# Nanobody design against a bacteriocin immunity protein

Target, a bacterial bacteriocin immunity protein: MKNNKFFNKILELTETALATPEIKKDKNLCEILEKVKDSAAKGEFYYDYKKEFQPAISGFTIRNGFSTPKVLLELLAEVKTPKAWSGL

Starting nanobody, numbered sequentially along the chain: EVQLVESGGGLVQPGGSLTLSCAASGFTDDDDPNAWYRQAPGKKRELVAGILFYGELYYDDSVKGRFTISRDNAKNSVYLQMNSLRAEDTAVYYCARSTYRGSPFSRLVWGQGTLVTVSS

Folding the sequences together gives this model.
């Protein structure tokens, strides 16, 4: 795969996020993280057509004492990267 | 080295308005989420309003439509405009900012609080 480094990064970040105890309690965020992980495992870009990822992180942050694991922001930045930047 | 200083609290009549200010210093990331919390005597500190990632705003249902949070990065300040104040808004109001400071989890840094009393 020509983007193995990118997808391996996404896999590492999603696995870290899904292993986080506070995140495990949040079913909505976990469902989205599983979709991102599954896409990366197939070597496919995740496209957030429903624009659901940022609101899920925000909802989690509000419920988690206004504390956000850095891994979630790293994932959000990768998901929001324009398609044209990757040459795909 | 990081610090938050609230100001603007005071005594106000029901139905009145008040603007709280929060001056920040020592922070390196303008995009860190900011929040206002309040604590009434004998009660838990509660989230009132927040600015999250990419400027997303949050308001507790009890203040929605009456309070407005805003940020001025040029002045390193966050504001809470409070309108249509009620007796139940009486509390110490705390500014808070979520920052990593080298941690993989962000944590709140707190100001010392400013007292708002809404009384006839």
């Amino acid at each position: 795969m020509k983007n193995n480094k990118f997808f391996n990064k996404i896999l590492e970040l999603t696995e870290t996020a899904l292993a986080t105890p506070e995140i495990k309690k949040d079913k909505n965020l976990c469902e989205i993280l599983e979709k991102v992980k599954d896409s990366a495992a197939k070597g496919e870009f995740y496209y957030d057509y429903k624009k659901e990822f940022q609101p899920a992180i925000s909802g989690f942050t509000i419920r988690n004492g206004f504390s956000t694991p850095k891994v979630l922001l790293e994932l959000l930045a990768e998901v929001k990267t324009p398609k044209a930047w990757s040459g795909l | 080295e990081v610090q938050l200083v609230e100001s603007g609290g005071g005594l106000v009549q029901p139905g009145g308005s008040l603007t709280l200010s929060c001056a920040a210093s020592g922070f390196t990331d303008d995009d860190d989420p900011n929040a206002w919390y309040r604590q009434a005597p004998g009660k838990k500190r509660e989230l009132v309003a927040g600015i999250l990632f990419y400027g997303e705003l949050y308001y507790d249902d009890s203040v929605k439509g009456r309070f407005t949070i805003s940020r001025d990065n040029a002045k390193n300040s966050v504001y809470l405009q409070m309108n249509s104040l009620r007796a139940e808004d009486t509390a110490v109001y705390y500014c808070a900012r979520s920052t990593y400071r080298g941690s993989p989890f962000s944590r709140l840094v707190w100001g010392q609080g400013t007292l708002v009393t809404v009384s006839s």

All structures and binding effects described here are computed, not measured.

## The CDR1 and CDR2 face and target F66

Here's the takeaway for binder mutations L52->D/E56->D: predicted binding deteriorates sharply. In the starting design, which serves as the baseline, CDR2 residue L52 rests against target S58, T61 and F66, while E56 hydrogen-bonds to target S58. The mutant cannot be placed reliably on the target. Burying a charge in place of leucine is a likely cost, though the shorter reach of D56 may also matter.

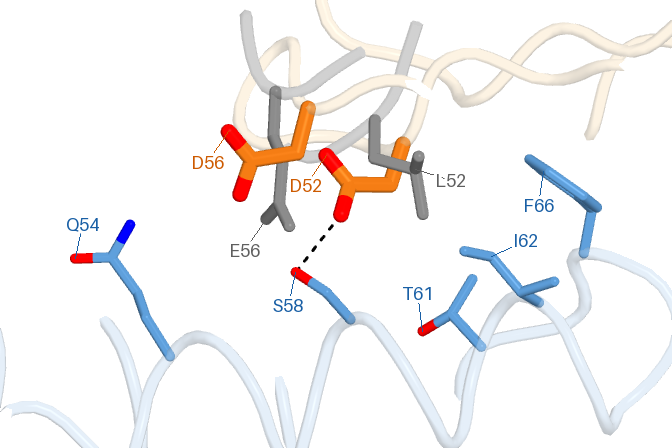
Binder mutations L52->D/E56->D, with old side chains in gray, new ones in orange, and target Q54, S58, T61, I62 and F66 in blue. Each close-up shows one of several predicted models, with close polar atoms joined by dashes; the discussion ignores those that don't recur across predictions.

My guess from the predictions is that P33->I/L52->F greatly weakens binding. Binder P33, in CDR1, and L52 both touch target F66, and the mutant has no dependable bound structure. Both replacements are hydrophobic but larger, so they may crowd that ring. Losing proline could also loosen CDR1.

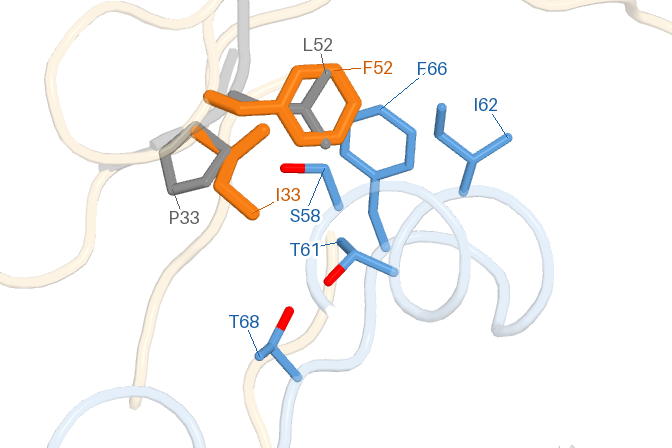
Binder mutations P33->I/L52->F beside target S58, T61, I62, F66 and T68.

With A35->V/F53->M, the binder is expected to bind far less tightly. In the baseline, A35 in CDR1 meets target F66. F53 in CDR2 lies against target I57, T68 and L73, its backbone hydrogen-bonded to target Q54. The mutant's placement is too uncertain to read contacts from, but valine may be too bulky, and flexible methionine may substitute poorly for a flat ring.

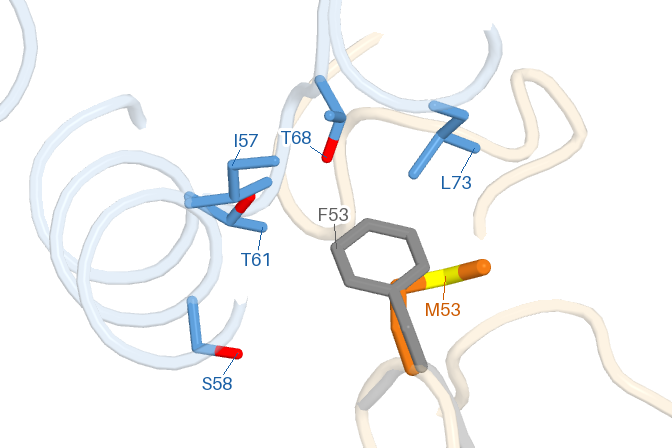
Binder mutation F53->M, overlaid on the baseline pose, with target I57, S58, T61, T68 and L73.

Introduced into the binder, Y58->F/L108->I gives a severely compromised predicted affinity. In CDR2, F58 keeps tyrosine's contact with target I62. In CDR3, L108 sits against target F66, whereas I108 only grazes it and the adjacent G65. Binder S106 gains a hydrogen bond to target S67 but loses its backbone pairing with target T68. Isoleucine's branching may displace the loop, although the missing tyrosine hydroxyl could contribute.

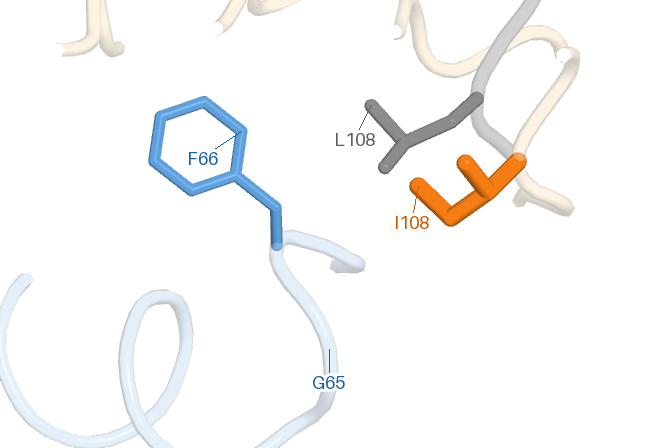
Binder mutation L108->I beside target G65 and F66.

## CDR3 and the target segment from S67 to K70

The computed effect of F105->W/S106->T on binding, judged against the baseline, is an improvement. Binder F105 touches target T20 and P69. The larger W105 gives up T20 and spreads across target E22, F60, S67, T68 and P69. Binder T106 preserves serine's hydrogen bonds to target S67 and T68.

Elsewhere, binder E56 and S98 gain packing with target Q54 and F66, respectively, while binder Y100 loses its hydrogen bond to the target T68 backbone. Broader coverage by the indole ring is a plausible benefit, but threonine may also steady the loop. Both mutations enter the baseline.

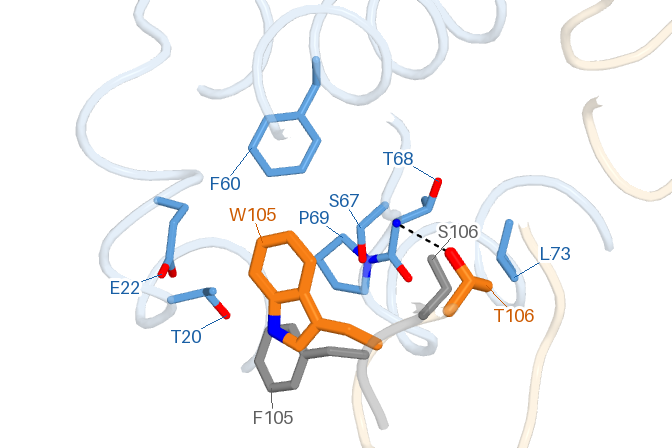
Binder mutations F105->W/S106->T with target T20, E22, F60, S67, T68 and P69.

For Y100->Q/R101->D, the takeaway is that predicted binding improves. In CDR3, Q100 lies against target K70, as tyrosine does in the baseline. R101 has no persistent target contact, whereas D101 makes a backbone hydrogen bond to K70. Binder S103 also gains a backbone hydrogen bond there, and T106 settles against target T68, although binder S98 loses its hold on target F66. Replacing a positive charge with a negative one may suit the nearby lysine, but that effect is not isolated. Both mutations are carried forward.

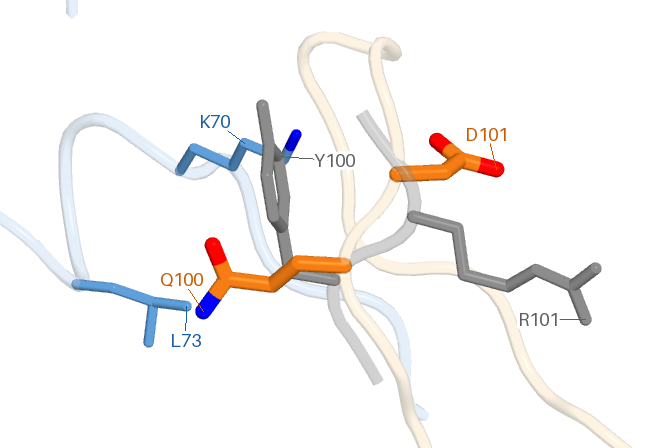
Binder mutations Y100->Q/R101->D near target K70 and L73.

Going by the computation, I expect D101->L/W105->L to weaken binding greatly. These CDR3 mutations remove the acid near target K70 and the ring that spans target E22, F60 and S67 through P69. No trustworthy complex emerges, so the cause is uncertain, though leucine supplies neither the charge nor the broad surface.

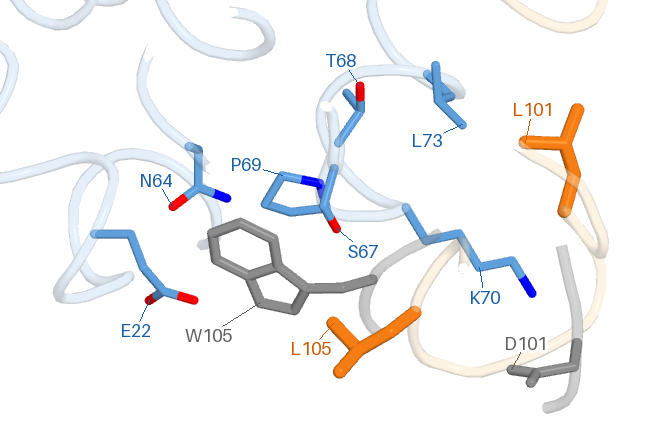
Binder mutations D101->L/W105->L with target E22, S67, T68, P69 and K70.

## The CDR2 and CDR3 contacts and their margins

With E56->Y/T106->L, binding is expected to be much weaker. In CDR2, Y56 trades glutamate's hydrogen bonds to target Q54 and S58 for packing across Q54, P55 and S58. In CDR3, L106 keeps the backbone pairing with target T68 and reaches target L73, but loses threonine's other hydrogen bonds. Among mixed shifts elsewhere, binder W105 exchanges target F60 for T20, and framework residue L47 leaves target I62. The new packing apparently fails to repay the lost polar contacts.

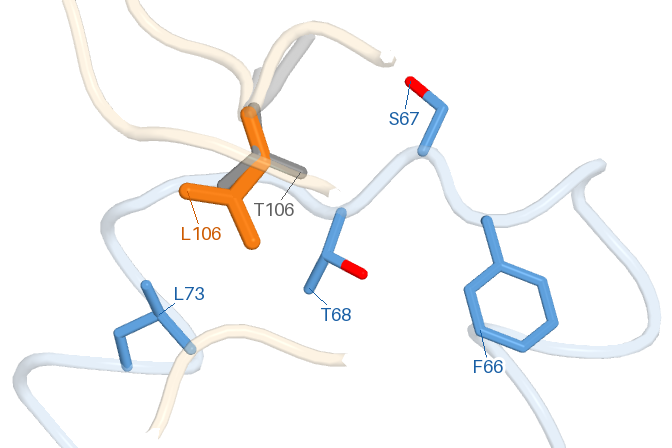
Binder mutation T106->L with target F66, S67, T68 and L73.

Introducing F53->L/Y54->L compromises the modelled affinity. Binder L53 retains the backbone hydrogen bond to target Q54 and contact with I57 and L73, but loses the ring's packing with target Q54, S58, T68 and L76. Binder L54 still touches target Q54 and K80 but no longer reaches L76. The leucines seem too small to cover this helical surface as the CDR2 aromatics do.

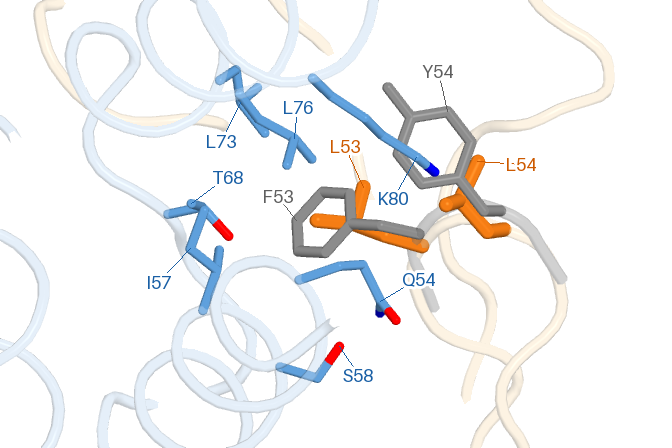
Binder mutations F53->L/Y54->L with target Q54, I57, S58, L73, L76 and K80.

Relative to the baseline, the predicted effect of G55->D/T99->I is an improvement in binding. Neither position 55 in CDR2 nor 99 in CDR3 consistently touches the target, before or after. Binder S98 recovers its hydrogen bond to the target F66 backbone, while binder Q100 loses its packing with target K70, and D101 and S103 lose their hydrogen bonds to it. These contacts do not explain the gain, which might reflect loop shape. Both mutations join the baseline.

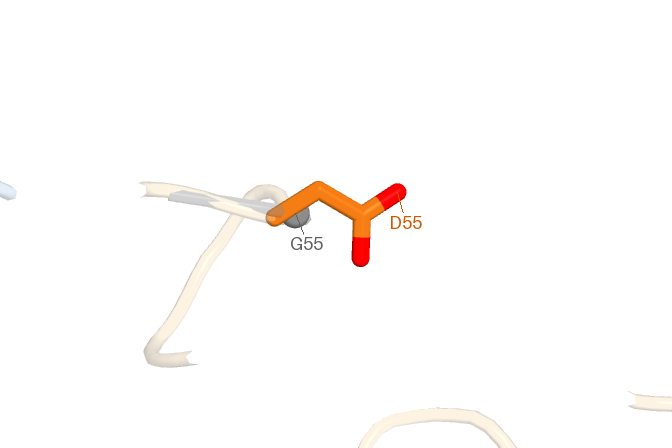
Binder mutation G55->D, with no target residue near enough to draw.

Here's the takeaway for W105->L/T106->S: computed binding deteriorates greatly. Binder L105 stays against target S67, T68 and P69 but cannot reach E22 or F60. Binder S106 keeps the hydrogen bonds but loses threonine's packing with target T68. A new hydrogen bond from binder Y54 to the target L76 backbone does not compensate. Since the polar contacts at 106 survive, reduced CDR3 packing is the likelier cause.

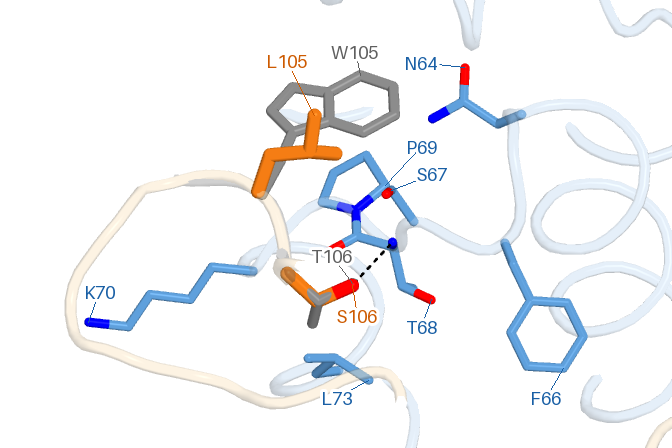
Binder mutations W105->L/T106->S with target F66, S67, T68, P69 and K70.

My reading of the prediction is that F53->L/Y58->I weakens binding. Binder L53 holds its backbone hydrogen bond to target Q54, but its packing shrinks to target L73 alone. Binder I58 still meets target I62, while binder L47 and L52 lose target F66 and T61, respectively. This again suggests that leucine underfills the space at 53, although it is never tested alone.

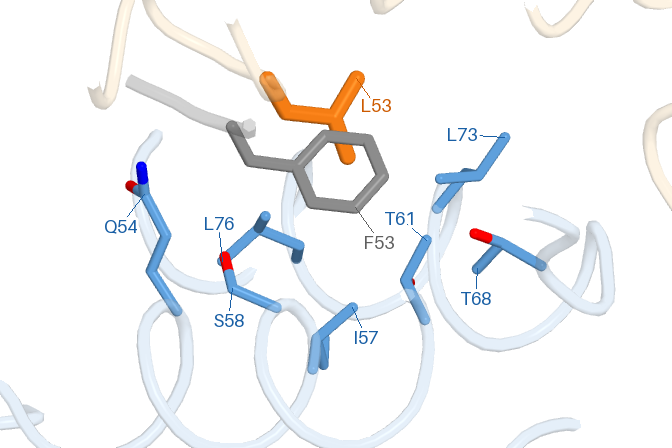
Binder mutation F53->L among target Q54, I57, S58, T68, L73 and L76.

## Target F66 and the neighbouring helices

With A35->E/S103->Q, the nanobody is expected to bind much less tightly. In CDR1, E35 touches target F66 as alanine does, and CDR3 position 103 only brushes target K70 with either side chain. Binder F53 shifts a contact from target S58 to T61. Such modest changes explain little, but confining a carboxylate beside a hydrophobic ring probably carries a large desolvation cost.

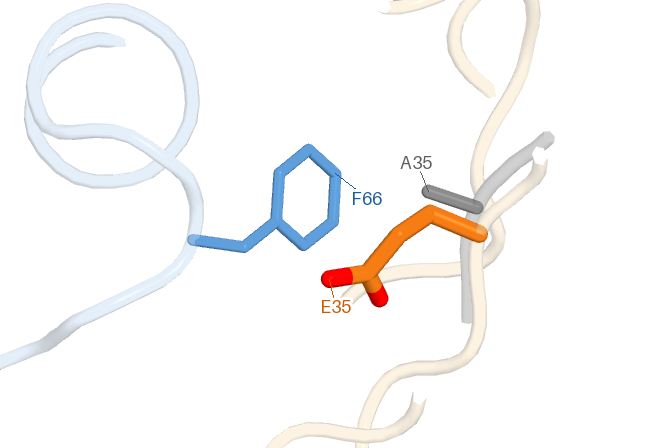
Binder mutation A35->E beside target F66.

Placed in the binder, F53->Y/T106->V leaves predicted affinity heavily compromised. Y53 keeps the backbone hydrogen bond to target Q54, but of phenylalanine's packing partners only L73 remains. V106 still rests against target T68 but lacks the hydroxyl that bonds to its backbone. Binder Q100, D101 and S103 regain their contacts with target K70, and Q100 leaves target L73. The hydroxyl added at 53, the one removed at 106, or both could be responsible.

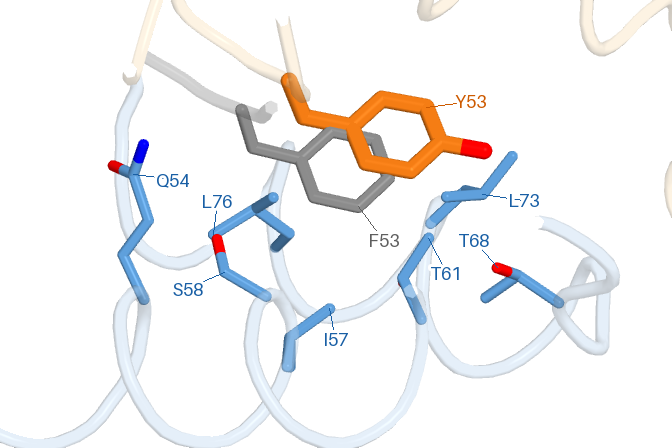
Binder mutation F53->Y among target Q54, I57, S58, T68, L73 and L76.

The modelled effect of P33->N/Y54->S, compared with the baseline, is a large reduction in binding. Binder N33 keeps contact with target F66 and adds a hydrogen bond to T68. Binder S54 stays against target Q54 and bonds to S58, but gives up L76. Meanwhile, binder F53 and E56 lose their hydrogen bonds to target Q54, and F53 parts from target T68. The new polar contacts seem to come at the cost of how CDR2 is seated.

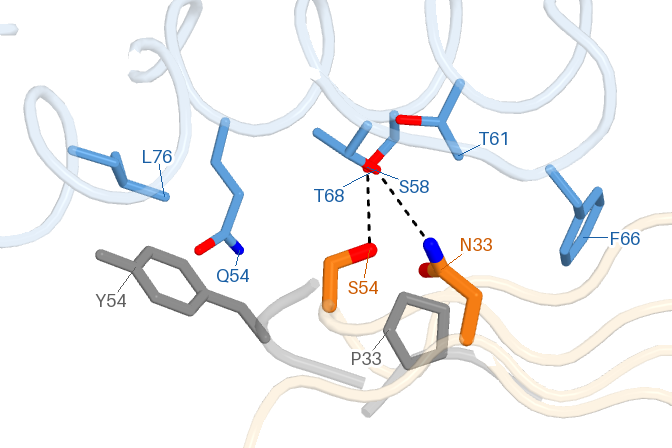
Binder mutations P33->N/Y54->S with target Q54, S58, F66, T68 and L76.

The takeaway for L52->A/Y54->L is that predicted binding falls steeply. Binder A52 retains target S58 and I62 but falls short of T61 and F66, while binder L54 keeps target Q54 and loses L76. Binder E56 now leans on target S58 without hydrogen-bonding to it or to Q54. Although binder F53 picks up target T61, the smaller side chains probably leave the CDR2 face underpacked.

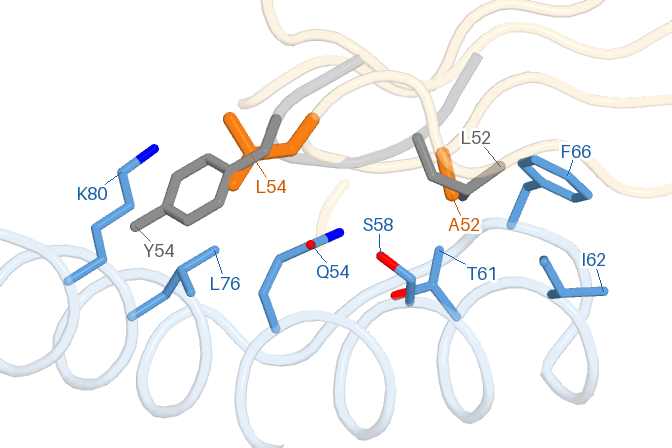
Binder mutations L52->A/Y54->L with target Q54, S58, T61, I62, F66 and L76.

## The whole interface

The best design carries G55->D/T99->I/Y100->Q/R101->D/F105->W/S106->T. It is predicted to bind far better than the starting nanobody, with a confidently modelled interface.

Final sequence: EVQLVESGGGLVQPGGSLTLSCAASGFTDDDDPNAWYRQAPGKKRELVAGILFYDELYYDDSVKGRFTISRDNAKNSVYLQMNSLRAEDTAVYYCARSIQDGSPWTRLVWGQGTLVTVSS

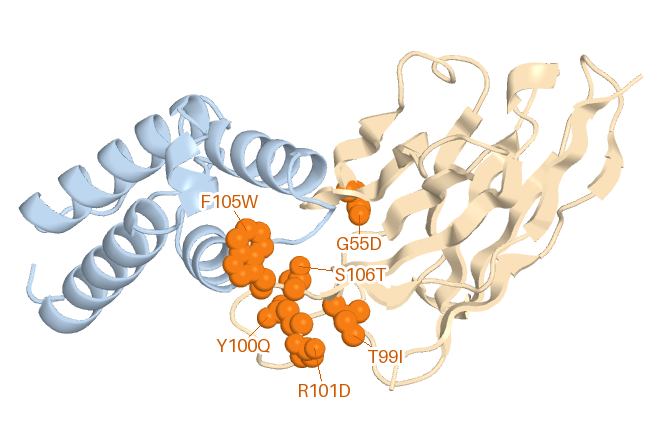
The final complex, with the target in pale blue, the binder in pale orange and side chains that differ from the start as orange spheres.

The predictions favor a snug, nonpolar surround for target F66, built from binder P33, A35, L47, L52 and L108, with Y58 against target I62. Along the target helices, they favor phenylalanine at binder position 53, tyrosine at 54 to reach target L76, and glutamate at 56 to hydrogen-bond with target Q54 and S58.

In CDR3, they favor a broad aromatic at 105, where tryptophan reaches target E22 and F60, and a small hydroxyl-bearing residue at 106, paired with the target T68 backbone. The backbone of binder P104 bonds to target K70, but further contacts with that lysine do not consistently track predicted affinity. Binder D55, I99, Q100 and D101 are worth retaining, though their roles are less clear.

Because mutations come in pairs, preferences at single positions remain inferences. With that limit, the predictions argue against adding charge or altering side-chain size around target F66, replacing the rings at binder 53, 54 or 105 with smaller groups, adding a hydroxyl at 53, or removing the one at 106.